User: The target is the efflux RND transporter permease subunit from Escherichia coli, possibly just one domain: PSIKISATYTGASAQTLENSVTQVIEQQLTGLDNLLYFTSTSSSDGSVSINVTCEQGTDPDTAQVQVQNKVQQAESRLPTEVQQSGITVEKSQSN

The starting antibody Fv is: VH: EVQLVESGGGLVQPGGSLRLSCAASGYTSSFRLMHWVRQAPGKGLEWIGGIDTYDGHTIFSPKFKGRFTISADTSKNTAYLQMNSLRAEDTAVYYCARLTSRGTFDYWGQGTLVTVSS VL: DIQMTQSPSSLSASVGDRVTITCRASSSIDDRLLHWYQQKPGKAPKLLIYSASTLQSGVPSRFSGSRSGTDFTLTISSLQPEDFATYYCQQGSYRDFRTTFGQGTKVEIK

Predicted complex (target, then binder):
């Protein structure tokens, strides 16, 4: 299964997003037991998308909860605007 | 019980092409992160690239981008390395290996020798 | 990409010696992403240590791994005849499953 993390930091450059949002979240993701890899995009429109790919056979609902918990662990280190806009964690329709 | 078997190696002239195969067996689920690693005679291990066999997403070491491509056929549990415009320095043993969630290579094939010589 | 530099590139040692091999990362990496392999001539590499310090199943306890800063160390406490081989460190990555190997350290009989 895949889990998508989405966040927005309006007005931020792609580099600022990468440094202050994407990498901060990714640091927490390395603690997931079922993680195969993740891919990410830090866009000049202020959006961040991280796609977390888990091992075959991982329960999608369990994976979503685990990713949500890791994102929450990073939340206080994110810019205030990002915290206020919120971060979404959803199961991906990659099939 | 998981086995990886490379095939397709041999002698090829400079400028030629060769396709290597890596057949995986001994499991029922798709083998996801398949990688190619080569080793020239007397030299160290050199990572070429890999593929997620689920969606065909590939990555390459910058050195190999352009001349080599990686693909997979999930119905056969097989990954492929297509090598074009071969040069003498491409002479090596080519291994396929599975990358685990820990980031380790836990299963390796026996290797297949590619010799590029006129 | 983070560069991995192994030292020494080769060494000569006697049975019973303590052998130390270092892999230096160009920047700080997570312990979980650094692994060690043994390769004997004509064979595929064999995983010895994963996540910097955890022994792979079936690997003798004379092998150990440790870290100090950006230096990761493989130690063989008392070299045995079967330990004459080439050793590689490997860096993994969770970002887009990239990886790389150190250039290797050949351990030869003195």
């Amino acid at each position: 299964p895949s889990i998508k993390i989405s966040a927005t930091y309006t007005g931020a450059s792609a580099q600022t997003l990468e440094n202050s949002v994407t990498q901060v979240i990714e640091q927490q993701l390395t603690g997931l037991d079922n993680l195969l890899y993740f891919t990410s995009t830090s866009s000049s429109d202020g959006s961040v998308s991280i796609n977390v790919t888990c091992e075959q056979g991982t329960d999608p609902d369990t994976a979503q909860v685990q990713v949500q918990n890791k994102v929450q662990q990073a939340e206080s280190r994110l810019p205030t605007e990002v915290q206020q806009s919120g971060i979404t964690v959803e199961k991906s329709q990659s099939n | 019980e998981v086995q990886l078997v490379e095939s397709g190696g041999g002698l090829v002239q400079p400028g030629g092409s060769l396709r290597l195969s890596c057949a995986a067996s001994g499991y029922t689920s798709s083998f996801r992160l398949m990688h190619w690693v080569r080793q020239a005679p007397g030299k160290g291990l050199e990572w070429i690239g890999g593929i997620d066999t689920y969606d065909g997403h590939t990555i390459f070491s910058p050195k190999f981008k352009g001349r080599f491509t990686i693909s997979a056929d999930t119905s056969k549990n097989t990954a492929y390395l297509q090598m074009n415009s071969l040069r003498a320095e491409d002479t090596a043993v080519y291994y396929c290996a599975r990358l685990t969630s820990r980031g380790t290579f836990d299963y390796w094939g026996q290797g297949t020798l590619v010799t590029v010589s006129s | 990409d983070i560069q991995m530099t192994q030292s020494p590139s080769s060494l000569s040692a006697s049975v019973g010696d303590r052998v130390t091999i270092t892999c230096r990362a160009s920047s700080s990496i997570d312990d979980r992403l650094l692994h060690w392999y043994q390769q004997k001539p004509g064979k595929a590499p064999k995983l010895l240590i994963y996540s910097a310090s955890t022994l792979q199943s079936g690997v003798p306890s004379r092998f150990s791994g440790s870290r100090s800063g950006t230096d990761f160390t493989l130690t063989i406490s008392s070299l045995q005849p079967e330990d004459f081989a080439t050793y590689y460190c490997q860096q993994g990555s969770y970002r887009d499953f990239r990886t790389t190997f150190g250039q290797g350290t050949k351990v030869e009989i003195k």

How does it sit?

Reply: Structures and binding changes alike are computed, not measured, and reflect how a model rates each variant's interface. Numbering is sequential along each chain.

The Fv centres on the target strand from L36 to S40. In CDR-L3, light-chain Y94 and D96 form backbone hydrogen bonds with target F38. Y94 also lies against target T30, L35 and F38, while light-chain R95 forms salt bridges with the helical target residues E18 and E26. Heavy-chain L33 and D52 and light-chain F97 surround target Y37. Light-chain R32 hydrogen-bonds to target T30, and heavy-chain S101 to target E55.

User: What happens with heavy-chain Y54E and G103Q?

Reply: The pair is predicted to strengthen binding and becomes the reference. In CDR-H3, G103 has no lasting contact, whereas Q103 reaches the backbone of target L36 with a hydrogen bond. CDR-H2 position 54 merely goes from brushing target S94 and N95 to brushing Q56. The new bond is the likelier cause, though neither replacement is tested alone.

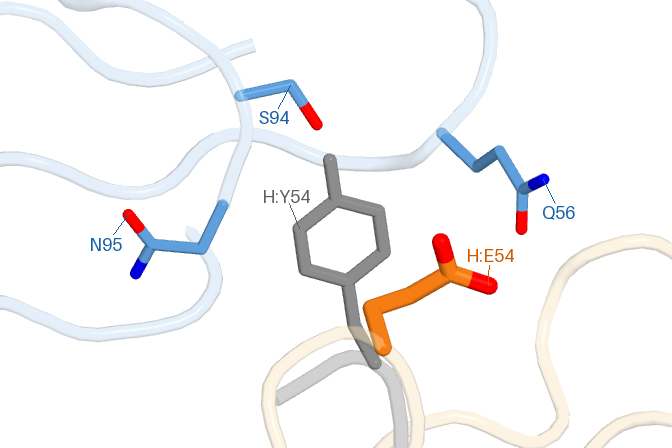
Heavy-chain Y54E with target Q56, S94 and N95, showing the old side chain in gray, the new in orange and target residues in blue. Only one of the repeated predictions is pictured each time, with dashes for its possible hydrogen bonds; the text follows the consensus of the predictions, so the two can differ.

User: And heavy-chain S30Y with H57Y?

Reply: This scores above the reference, so both replacements carry forward. H57 in CDR-H2 rests against target Y37; the longer Y57 also reaches T39, plausibly covering more of the strand. Y30 in CDR-H1 grazes target Q56, where serine has no regular contact. Either could contribute.

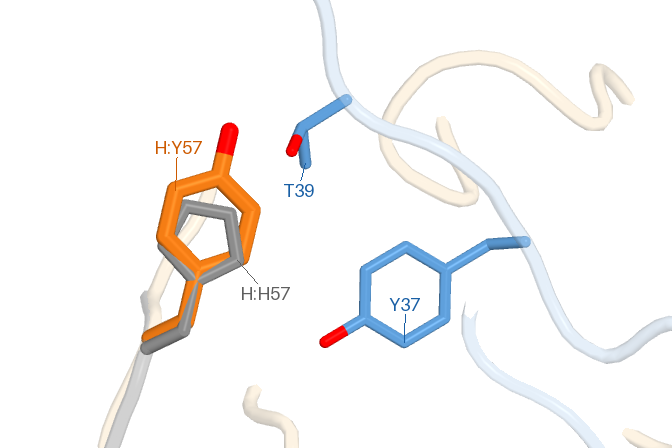
Heavy-chain H57Y with target Y37 and T39.

User: How do heavy-chain Y30L and light-chain Y94A fare?

Reply: They are expected to hurt badly, and the reference stays. A94 keeps the backbone bond and contact with target F38 but loses T30 and L35, and light-chain R32 fits less closely against T30. L30 gives up only a faint touch on target Q56, so the missing ring at 94 probably matters more.

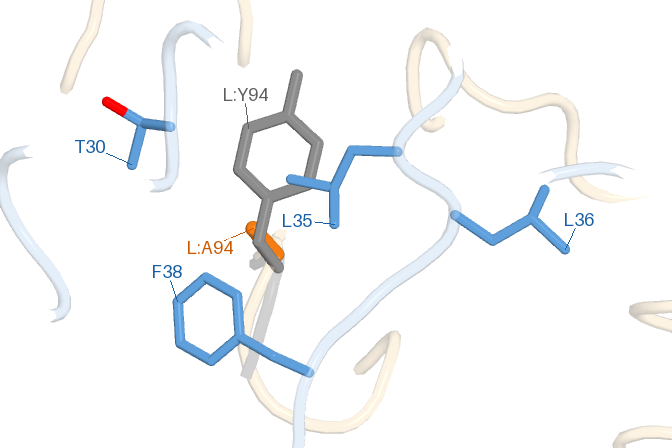
Light-chain Y94A with target T30, L35, L36 and F38.

User: What about heavy-chain S101D with light-chain Y94T?

Reply: That is a far poorer predicted binder, so neither is kept. D101 trades serine's hydrogen bond to target E55 for a negative charge beside that acid, which should repel. T94 retains target L35 and F38 but loses T30. Both may cost something, despite light-chain R95 settling against target E26.

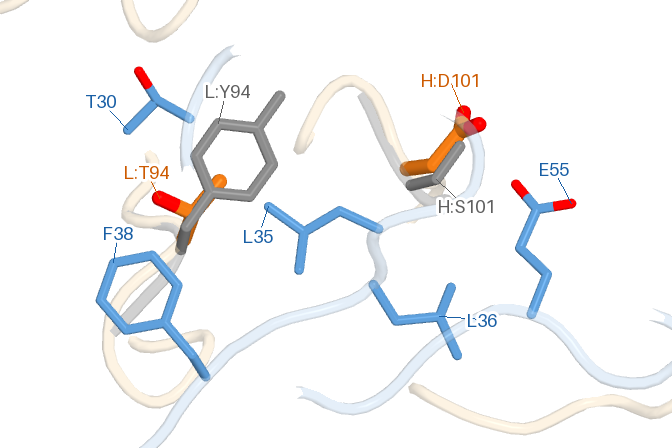
Light-chain Y94T and heavy-chain S101D with target T30, L35, F38 and E55.

User: Suppose the step is heavy-chain L33I and D55G with light-chain Y94I?

Reply: It scores far below the reference and is dropped. I33 keeps target Y37 but loses L36, and G55 gives up a slight touch on Y37. I94 reaches the same target residues as tyrosine, so the contacts hardly explain so large a fall. A branched side chain may fit less well than a flat ring.

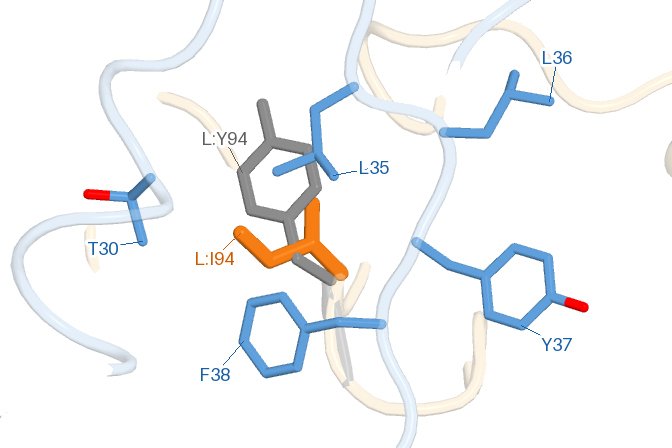
Light-chain Y94I with target T30, L35 and F38.

User: What of heavy-chain Q103W with light-chain D30Q and R95A?

Reply: They are predicted to weaken binding greatly and are discarded. The model cannot place this variant reliably, so its contacts are unknown. In the reference, Q103 bonds to the target L36 backbone, D30 skims target T30, and R95 pairs with target E18 and E26, touches F38 and hydrogen-bonds to S40. Alanine cannot supply those side-chain bonds, though bulky tryptophan could also be responsible.

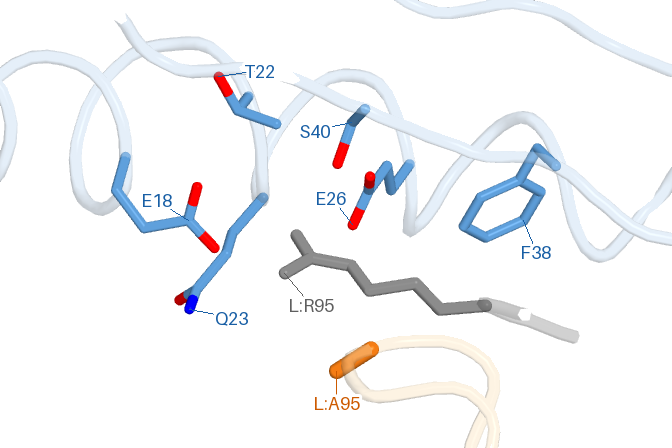
Light-chain R95A, overlaid on the reference pose, with target E18, E26, F38 and S40.

User: And heavy-chain Y30S, D55N and Q103G?

Reply: The trio scores below the reference, which stands. S30 brushes target Q56 as tyrosine does, and N55 turns a faint contact with target Y37 into a hydrogen bond. However, G103 loses the bond to target L36, and light-chain R32 loosens against target T30. This fits a useful role for Q103 without isolating it.

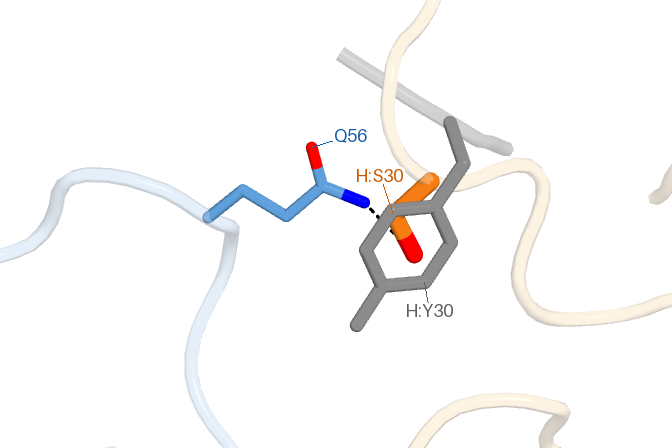
Heavy-chain Y30S with target Q56.

User: What do heavy-chain M34I and S101R do with light-chain F97M?

Reply: They make a better predicted binder, which becomes the reference. Where S101 hydrogen-bonds to target E55, the long, positive R101 forms a salt bridge and also bonds to the target D33 backbone. M97 lies against target Y37 as phenylalanine does, position 34 stays clear of the target, and light-chain R95 gains contact with target E26. Arginine's fit to this acidic loop region is the most visible explanation, though the credit may be shared.

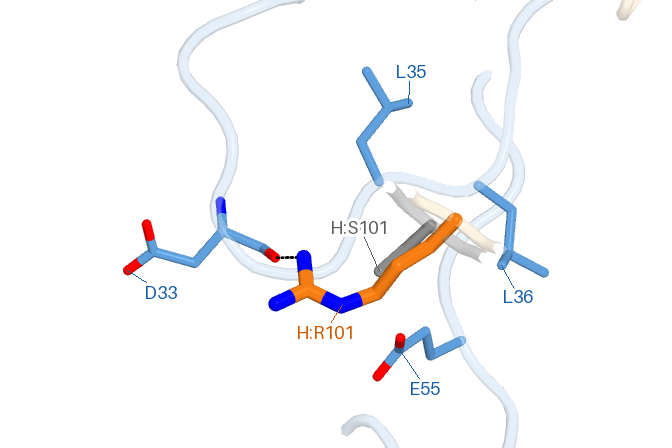
Heavy-chain S101R with target D33, L35, L36 and E55.

User: How about heavy-chain D55Y and light-chain R95I?

Reply: These are expected to hurt and are not kept. I95 still touches target F38 but loses both salt bridges, to E18 and E26, and the S40 hydrogen bond. Y55 moves from grazing target Y37 to resting on T53, while heavy-chain R32 loses target L36. The new nonpolar contact apparently cannot repay these losses.

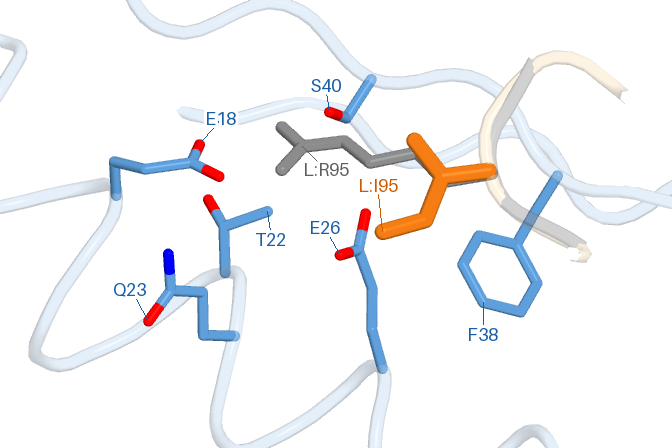
Light-chain R95I with target E18, E26, F38 and S40.

User: And heavy-chain R101S with light-chain D96G?

Reply: Binding is predicted to weaken sharply, so the reference holds. No dependable placement emerges. Serine cannot make R101's salt bridge with target E55, but earlier designs dock with S101, which casts suspicion on G96. D96 bonds to target F38 through its backbone, and flexible glycine may leave that stretch too loose to pair.

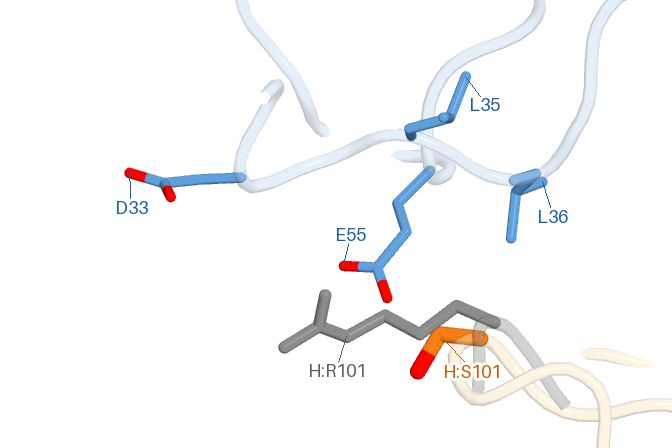
Heavy-chain R101S, overlaid on the reference pose, with target D33, L35, L36 and E55.

User: What comes of heavy-chain R101N and light-chain Y94R?

Reply: The variant scores far below the reference and is set aside. N101 hydrogen-bonds to target E55 but lacks the salt bridge and the D33 backbone bond. R94 keeps tyrosine's contacts and adds a bond to the target L35 backbone. The contacts leave the size of the drop unclear; a charge may sit poorly against nonpolar L35 and F38.

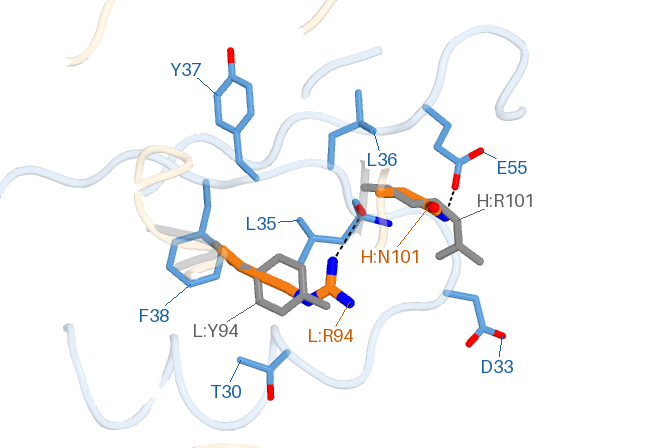
Light-chain Y94R and heavy-chain R101N with target T30, D33, L35, F38 and E55.

User: What about heavy-chain R32L with light-chain D30T?

Reply: Predicted binding is about the same, and the reference is unchanged. Heavy-chain position 32 shifts from target L36 to Q56, while heavy-chain L33 picks up L36, perhaps compensating. Light-chain position 30 has no persistent contact either way.

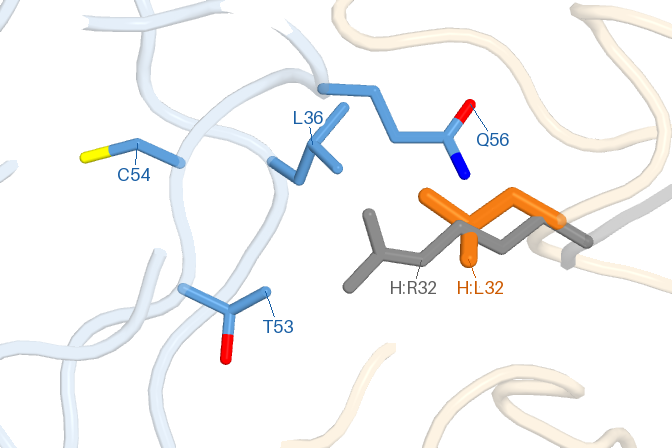
Heavy-chain R32L with target L36, T53 and Q56.

User: And heavy-chain R32Q with R101H?

Reply: This scores roughly level with the reference and is not adopted. H101 hydrogen-bonds to target E55, without the salt bridge or D33 bond. Q32 only skims target L36, T53 and Q56, but heavy-chain L33 gains L36 and heavy-chain E54 bonds to Q56. Those gains may offset the losses, so arginine at 101 does not appear indispensable.

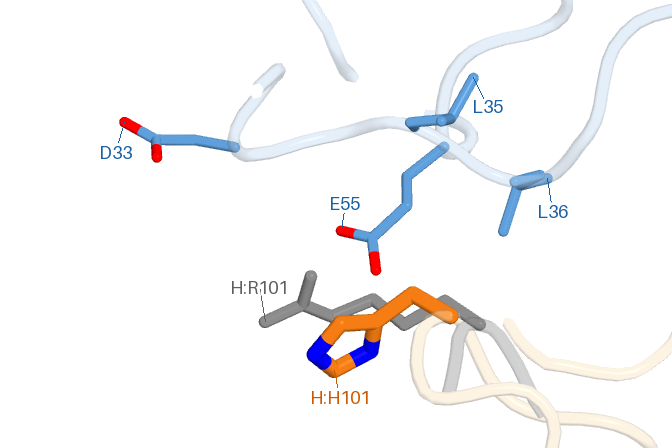
Heavy-chain R101H with target D33, L35, L36 and E55.

User: How does heavy-chain R101S fare with Q103H?

Reply: It is a poorer predicted binder, so both are dropped. H103 preserves the target L36 backbone bond. S101 hydrogen-bonds to target E55 but loses the salt bridge and D33 bond, and light-chain R32 loses a hydrogen bond to target T30. Here nothing visibly compensates.

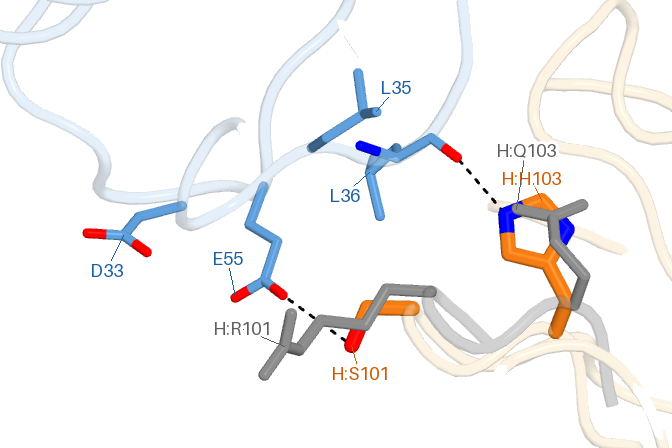
Heavy-chain R101S and Q103H with target D33, L36 and E55.

User: What happens with heavy-chain L33F and light-chain M97L?

Reply: They are predicted to weaken binding and go no further. L97 keeps methionine's contact with target Y37, and F33 adds L36 to Y37. Yet heavy-chain R32 and Q103 both lose L36, and light-chain R32 loses a bond to target T30. The larger ring may be crowding out its neighbours.

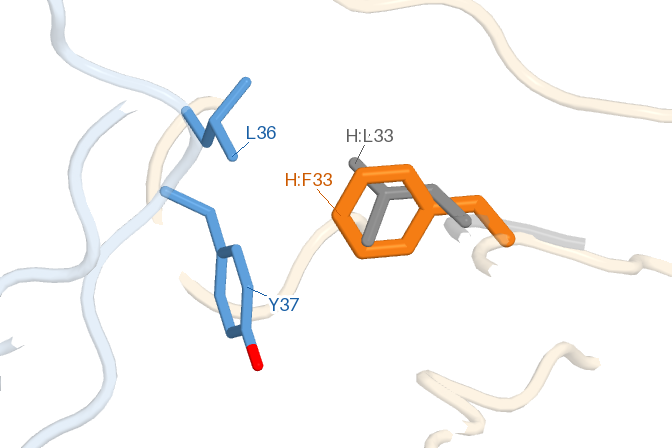
Heavy-chain L33F with target L36 and Y37.

User: And light-chain D96G with M97F?

Reply: The pair is expected to hurt severely, leaving the reference in place. Its position on the target is uncertain, so neither the backbone bond from 96 to target F38 nor the contact from 97 to target Y37 can be assessed. Earlier designs accommodate F97, which again points toward glycine at 96.

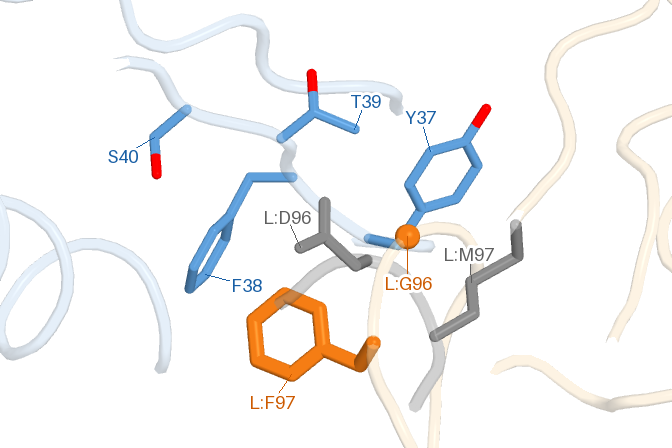
Light-chain M97F and D96G, overlaid on the reference pose, with target Y37, F38, T39 and S40.

User: What about light-chain Y94K and D96E?

Reply: They score below the reference and are not retained. Both keep their backbone bonds to target F38. K94 adds one to the target L35 backbone but loses T30. Light-chain R32 also loses its hydrogen bonds to T30, and light-chain R95 its bond to target S40, suggesting a disturbance beyond the replaced residues.

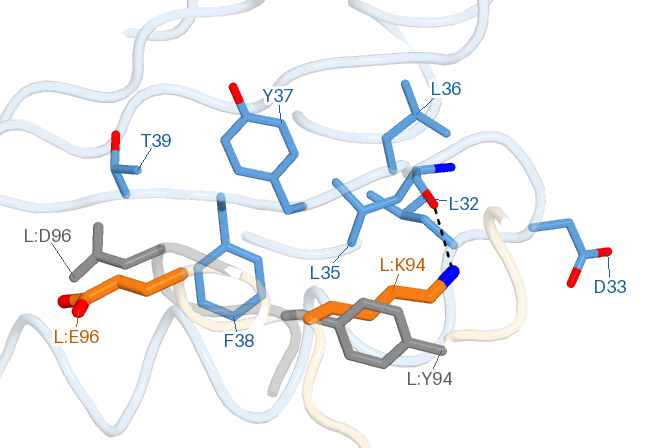
Light-chain Y94K and D96E with target L35, Y37 and F38.

User: Which design comes out best, and what does this target want?

Reply: The best carries heavy-chain S30Y, M34I, Y54E, H57Y, S101R and G103Q with light-chain F97M. It is a far better predicted binder than the start, with a confidently modelled interface: VH: EVQLVESGGGLVQPGGSLRLSCAASGYTSYFRLIHWVRQAPGKGLEWIGGIDTEDGYTIFSPKFKGRFTISADTSKNTAYLQMNSLRAEDTAVYYCARLTRRQTFDYWGQGTLVTVSS VL: DIQMTQSPSSLSASVGDRVTITCRASSSIDDRLLHWYQQKPGKAPKLLIYSASTLQSGVPSRFSGSRSGTDFTLTISSLQPEDFATYYCQQGSYRDMRTTFGQGTKVEIK

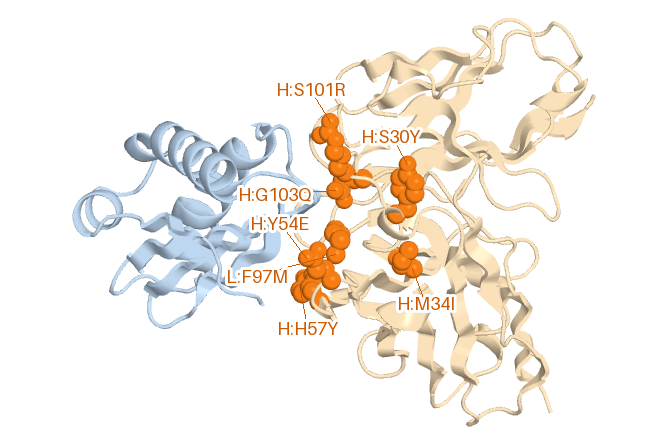
The final complex, with the target pale blue, the binder pale orange and side chains that differ from the start as orange spheres.

The predictions favor a CDR-L3 that pairs its backbone with target F38, with tyrosine at light-chain 94 covering target T30, L35 and F38, arginine at 95 meeting E18 and E26, and aspartate at 96. Light-chain R32 supports this by bonding to T30. Around target Y37, they favor heavy-chain L33, D52 and Y57 and a nonpolar residue such as methionine at light-chain 97. In CDR-H3, they favor hydrogen-bond donors: glutamine at heavy-chain 103 for the target L36 backbone, and arginine, or perhaps histidine, at 101 for E55. Heavy-chain 32 and light-chain 30 look more tolerant.

Because replacements come in groups, each preference is an inference. The predictions argue against losing the ring at light-chain 94 or the charge at 95, and against glycine at 96, an acid facing target E55, or extra bulk at heavy-chain 33.